# Redesigning a nanobody against a HicB family antitoxin

The target was a type II toxin-antitoxin system HicB family antitoxin from Flavobacterium.

Target sequence: MKIIKIIVEETKDGFTAYADNIEGIYAGGDTLQEVKQSVLNAIRLLKENNTPENVPDVLKGDYQITYS

Starting nanobody, numbered sequentially rather than by an antibody scheme: QVQLVESGGGLVQTGGSLRLSCAASGRTSSRIGTGWFRQAPGKEREFVSSITRSGSHTFYANSVKGRFTISRDNAKNTVYLQMNSLKAEDTAVYYCAALLIEVSGSPHVQVVLYWGQGTQVTVSS

Backbone model:
């Protein structure tokens, strides 16, 4: 099982997030719940719009998402 | 496939200005916007700015708001990053990137599909 560690940062305008071990995923929103949903959507979009060779290995099997 | 060619990097003194260009060629879609990222020595690549394909939404990192402006010229399929009031901290390799950008009110996502090769920006005091 692999872990996707999402780093969430509070900013003046809300929250932003990116993945510790995946380059190319960015999300934002006014609340933490919006950001968490945006992260899930970003992962889905990455998988849907890339060939299997371009999908990060951490996403190619079972994984859990953690937020910090 | 989309090909991205950055240009406009160089050496400039603090307080100066520089305009980066990102020309896109190949197949595009209405869902694919353009973003700028930068990587300073010893740091991770960080988001700078992005614009939707239509130009309807722009996004900026807090560190560049008020100093940088992103724009696009759809006739030339080119995105520009106008960088004003440059600081030493802006020294980095700047990458343009093709992004899927979805905005639903406040929530938004950006997913990088393709990276450019990068252009060096050096801000000296």
């Amino acid at each position: 099982m692999k872990i996707i560690k999402i780093i969430v940062e509070e900013t003046k305008d809300g929250f932003t997030a990116y993945a510790d071990n995946i380059e190319g995923i960015y999300a934002g929103g006014d609340t933490l719940q919006e950001v968490k949903q945006s992260v899930l959507n970003a992962i889905r979009l990455l998988k849907e719009n890339n060939t299997p060779e371009n999908v990060p290995d951490v996403l190619k099997g079972d994984y859990q998402i953690t937020y910090s | 496939q989309v090909q991205l060619v950055e240009s406009g990097g160089g050496l400039v003194q603090t307080g100066g200005s520089l305009r980066l260009s990102c020309a896109a060629s190949g197949r595009t879609s209405s869902r694919i916007g353009t973003g700028w990222f930068r990587q300073a020595p010893g740091k991770e690549r960080e988001f700078v700015s992005s614009i939707t394909r239509s130009g309807s939404h722009t996004f900026y990192a807090n560190s560049v708001k008020g100093r940088f402006t992103i724009s696009r010229d759809n006739a030339k399929n080119t995105v520009y990053l106008q960088m004003n009031s440059l600081k030493a901290e802006d020294t980095a390799v700047y990458y343009c990137a093709a992004l899927l950008i979805e905005v639903s009110g406040s929530p938004h996502v950006q997913v990088v599909l393709y990276w450019g090769q990068g252009t060096q920006v050096t801000v000296s005091s």

All structures and binding effects described here were computed, not measured.

## CDR3 along the target's strand and helix

The first design, E102Q/H108L in the binder's CDR3, was predicted to be strongly deleterious. In the parent sequence, E102 rested on target L45, and H108 lay against target G28, joined to it by a backbone hydrogen bond. The variant could not be placed reliably, so it was unclear whether losing the charge or the ring mattered more.

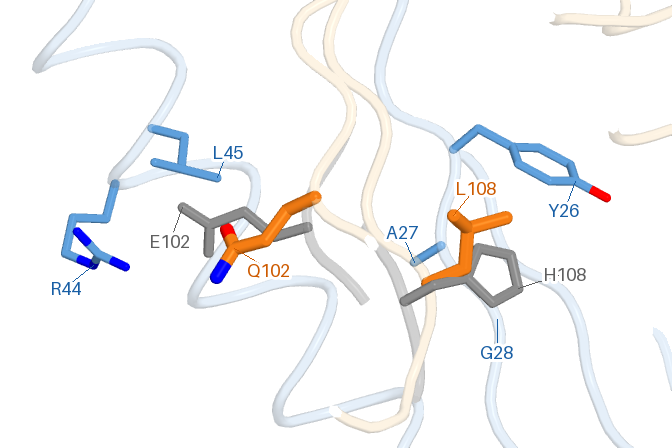
H108L and E102Q near target G28 and L45, with old side chains in gray, new ones in orange and target residues in blue. Throughout, dashed lines are the polar contacts of just the one model drawn; the description keeps to bonds found in a majority of the models.

With R31F in CDR1 and P107I in CDR3, the modelled interaction got weaker. R31 had only grazed target N49, and phenylalanine found no lasting contact. I107 added target S38 to proline's contact with E34, and binder E102 gained a salt bridge to target R44. However, binder S106 lost its hydrogen bond to the backbone of target D30, and binder E44 approached the like-charged target E23, costs that may have outweighed the gains.

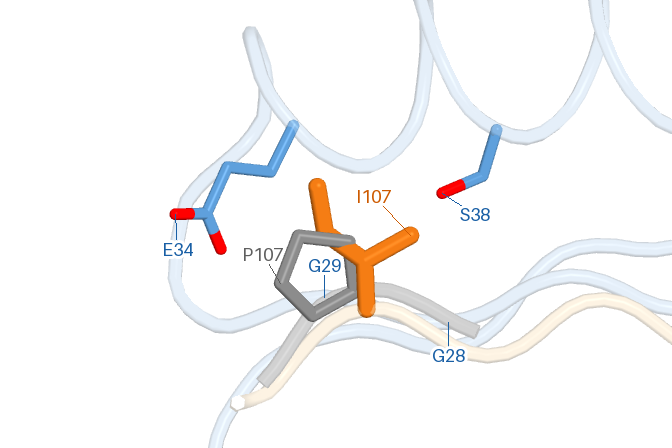
P107I beside target E34 and S38.

S106E/P107I made the nanobody much less likely to bind, by the model. S106 had hydrogen-bonded to target D30 and E34, next to where P107 sat. No dependable pose emerged, but a glutamate would plausibly be repelled by those acidic residues.

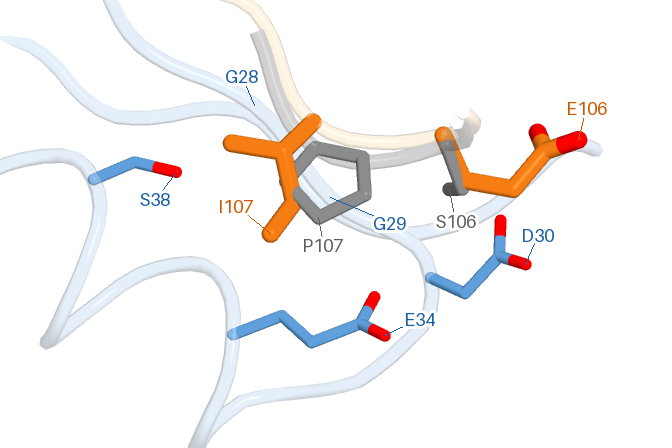
S106E and P107I near target D30, E34 and S38.

V109W/V112K, further along CDR3, was predicted to be highly deleterious. V109 had fitted against S38 and A42 of the target's helix, while V112 lay on target G24 and bonded to its backbone. The variant's position was uncertain. Tryptophan may have been too bulky for the helix face, and lysine put a charge where a small nonpolar group had been.

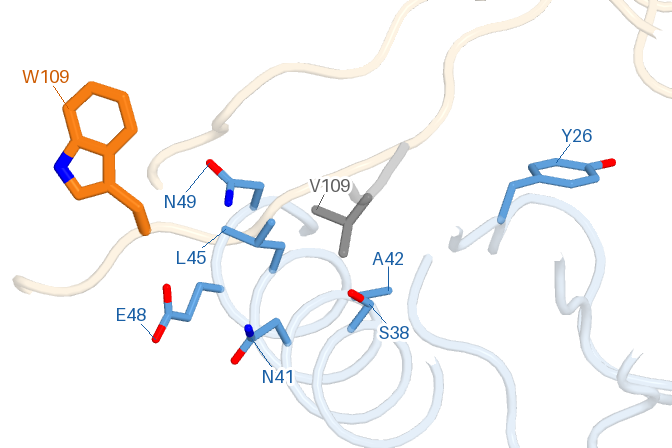
V109W laid onto the parent's pose, near target S38, N41 and A42.

The modelled interaction got far weaker with P107Q/V111N, and no trustworthy pose was found. P107 had touched target E34, and V111 had nestled against target A42 and L46. A polar asparagine probably suited that hydrophobic patch poorly, though the glutamine could also have contributed.

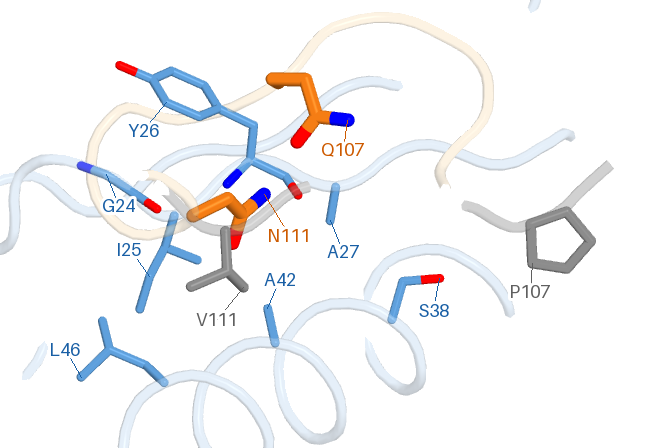
V111N and P107Q laid onto the parent's pose, near target S38, A42 and L46.

L100I/E102D, both in CDR3, was predicted to be strongly deleterious as well. L100 and E102 had leaned on target N49 and L45, respectively. Moving a branch and shortening an acid are conservative changes, yet the model could not settle on a complex. Exact shape and reach may matter here, and the starting nanobody remained the parent sequence.

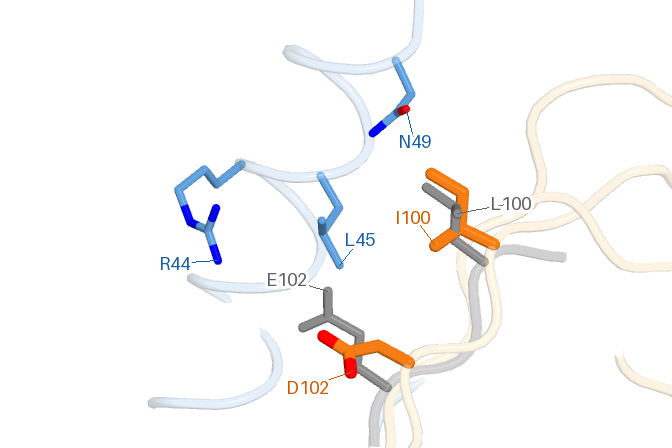
L100I and E102D near target R44, L45 and N49.

## The strand at Y26 and its surroundings

H108W/Q110L, in the middle of CDR3, was predicted to be beneficial. Both positions kept their backbone hydrogen bonds, to target G28 and Y26 respectively. Where histidine had covered only G28, tryptophan spread across target T16, Y26, A27 and G28, and L110 added packing against Y26. Glycine leaves a strand's surface open, which likely made room for a broad ring. Either substitution could have driven the gain, and both entered the parent sequence.

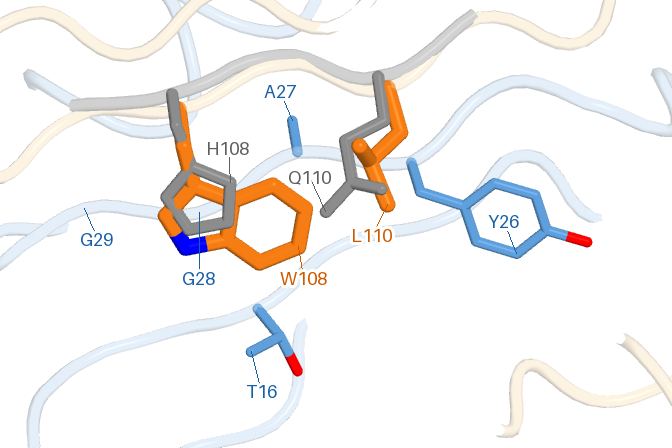
H108W and Q110L over target T16, Y26, A27 and G28.

By the model, L100T/P107F was much less likely to bind. The smaller T100 largely lost leucine's hold on target N49. F107 lay against target E34, which proline only brushed in this parent. Framework residues F47, N62 and K65 gained contacts with target Y26, T11 and D13, respectively, but these apparently could not offset the changes in CDR3.

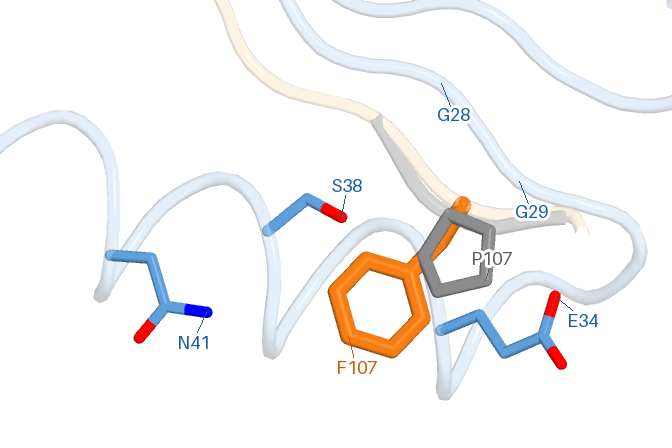
P107F near target E34, S38 and N41.

For S106Y/V109I, the modelled interaction got much weaker. S106 had sat on target D30 and hydrogen-bonded to E34, while V109 met target S38 and A42. Both substitutions added bulk, so crowding was a possible cause, but there was no reliable pose in which to check.

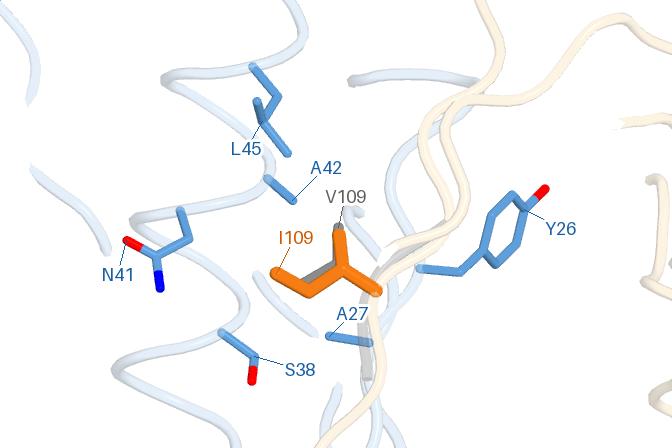
V109I near target A27, S38 and A42.

L100V/S106L was predicted to be severely deleterious, again without a convincing pose. Valine shortened the side chain that had reached target N49. Leucine could not reproduce serine's hydrogen bond to target E34, and was probably a poor neighbour for an acidic patch.

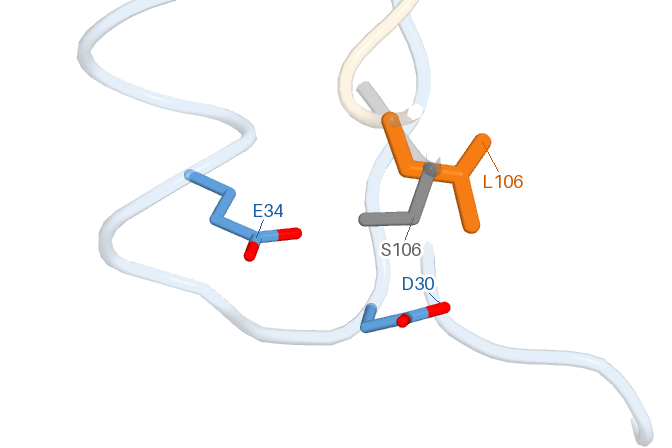
S106L beside target D30 and E34.

## The helix from E34 to N49

P107L/L113M, both in CDR3, made the nanobody more likely to bind, by the model. Two glancing contacts became firmer: L107 settled on target E34 and Q37, and M113 on target N49. Their longer reach may have helped them cover the hydrocarbon parts of these polar residues. Binder F47 and N62 also met target Y26 and T11, and binder K65 formed a salt bridge with target D13. Those framework contacts had appeared with L100T/P107F too, so they alone could not explain the gain. This design became the parent sequence.

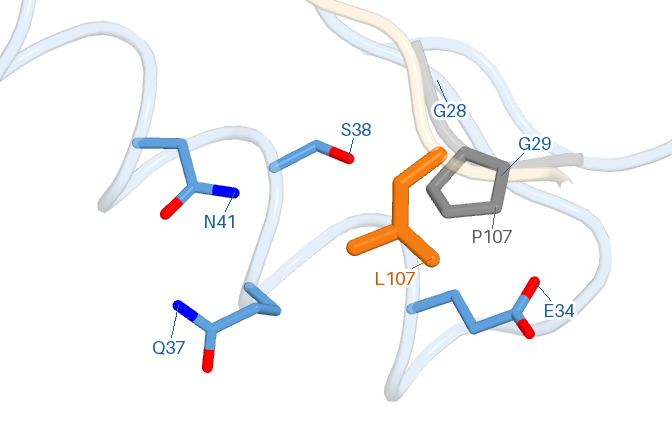
P107L against target E34, Q37 and S38.

The modelled interaction got far weaker with R31Y/L110G. Tyrosine in CDR1 lost arginine's faint contacts with target L45 and N49. G110 kept the backbone bond to target Y26 but had no side chain to cover its ring, and binder V109 came away from target S38. Lost packing and a more flexible CDR3 were likely contributors.

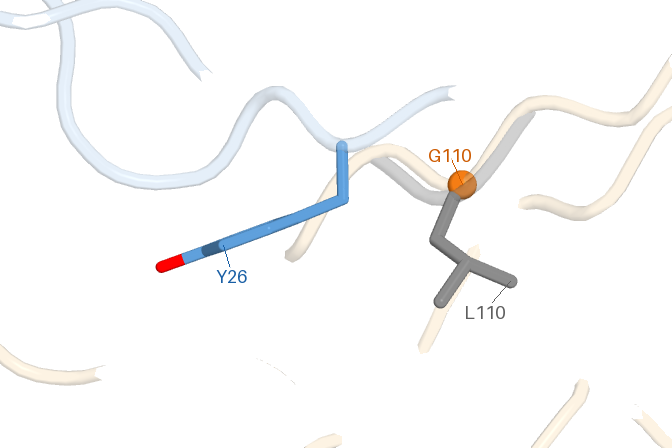
L110G beside target Y26.

R31T/M113E was predicted to be deleterious. T31 made no persistent contact, E113 only skimmed target N49, and binder E102 lost its packing on target L45. A charged glutamate seemed less able than methionine to lie against this end of the helix, although the effect of removing R31 could not be separated.

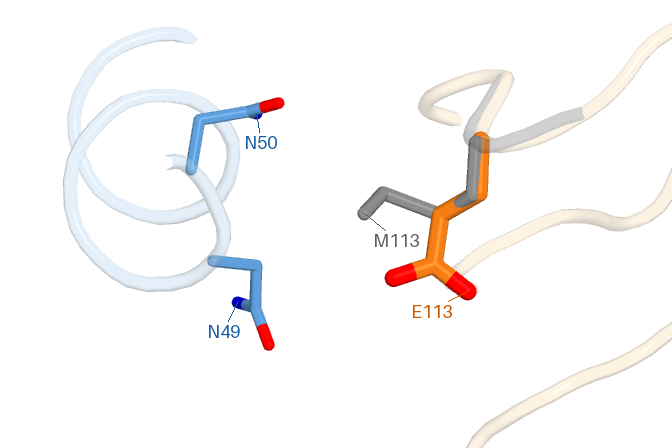
M113E near target N49 and N50.

## The D30 and E34 patch and the adjoining strand

S106D/L110S was much less likely to bind, by the model. D106 still touched target D30, but traded serine's hydrogen bond for a negative charge close to both D30 and E34. S110 added a hydrogen bond to the backbone of target Y26 while giving up leucine's packing there. Repulsion and lost nonpolar contact probably both counted.

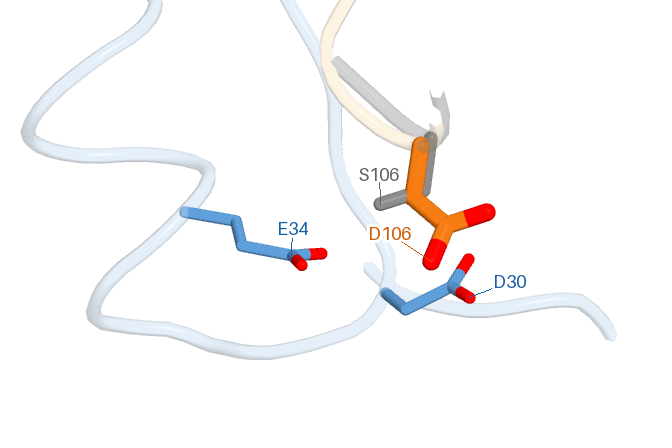
S106D next to target D30 and E34.

With S106R/V112I, the modelled interaction got weaker. R106 formed a salt bridge with target D30 in place of serine's bond to E34, and I112 extended valine's packing from target G24 to Y26. In the framework, however, R45 lost its salt bridge to target E23, and F47 and N62 left target Y26 and T11. The larger side chains may have shifted the nanobody, so that local gains cost contacts elsewhere.

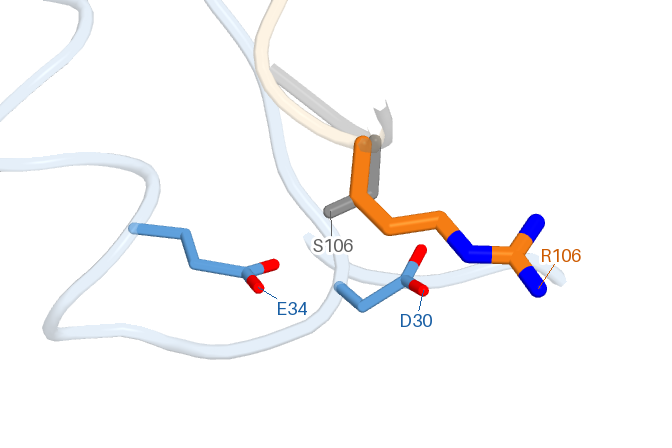
S106R next to target D30 and E34.

W108K/L110T was predicted to be strongly deleterious. The backbone bonds survived and T110 still touched target Y26, but K108 covered only G28, abandoning target T16, Y26 and A27. Binder F47, N62 and V111 also lost contact with target Y26, T11 and L45, respectively. This suggested that backbone pairing needed support from broad side-chain packing.

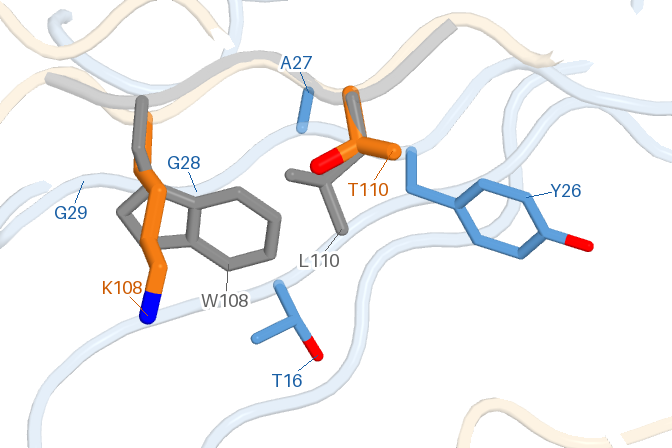
W108K and L110T over target T16, Y26, A27 and G28.

S106N/L110M was predicted to be beneficial, and both substitutions were kept. N106 still rested on target D30 and hydrogen-bonded to it, whereas serine had bonded to E34. An amide can donate such a bond without the repulsion that aspartate brings. M110 preserved leucine's backbone bond and packing with target Y26, so the contacts did not show which substitution mattered more.

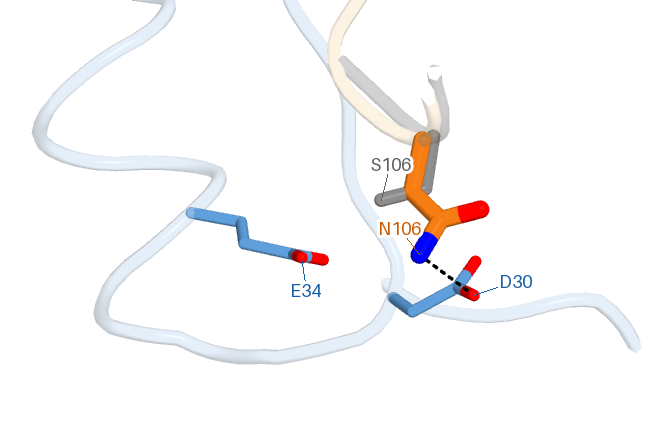
S106N next to target D30 and E34.

## The resulting complex

That design was the best overall, carrying S106N/P107L/H108W/Q110M/L113M relative to the start. Its interface was predicted with confidence, and by the model it was far more likely to bind than the starting nanobody.

Final sequence: QVQLVESGGGLVQTGGSLRLSCAASGRTSSRIGTGWFRQAPGKEREFVSSITRSGSHTFYANSVKGRFTISRDNAKNTVYLQMNSLKAEDTAVYYCAALLIEVSGNLWVMVVMYWGQGTQVTVSS

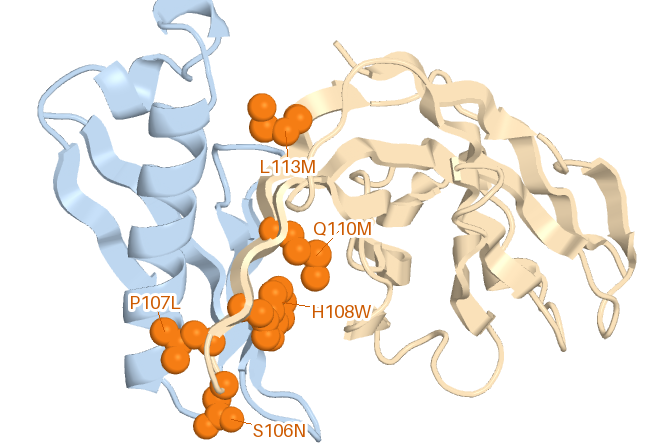
The final complex, with the target in pale blue, the binder in pale orange and side chains that differ from the start as orange spheres.

## What this target wants from a binder

The predictions favored a CDR3 whose positions 108, 110 and 112 paired with the backbone of target G28, Y26 and G24. The preferred side chains there were a broad tryptophan at 108, methionine or leucine at 110, and a compact valine at 112. Against the target's helix, the model favored valines at 109 and 111, leucines at 100 and 107, glutamate at 102 and methionine at 113. Beside target D30 and E34, position 106 did best with a small, neutral hydrogen-bond donor, asparagine or serine. Framework F37 on target Y26, and salt bridges from binder R45 and K65 to target E23 and D13, completed the core contacts.

The predictions argued against charged or bulky residues at 106, extra bulk at 109 or 112, small residues at 110, and polar or charged replacements at 108, 111 and 113. Designs that altered binder R31, L100 or E102 also all fared worse. Because every design changed two positions, these preferences remain inferences from pairs of substitutions.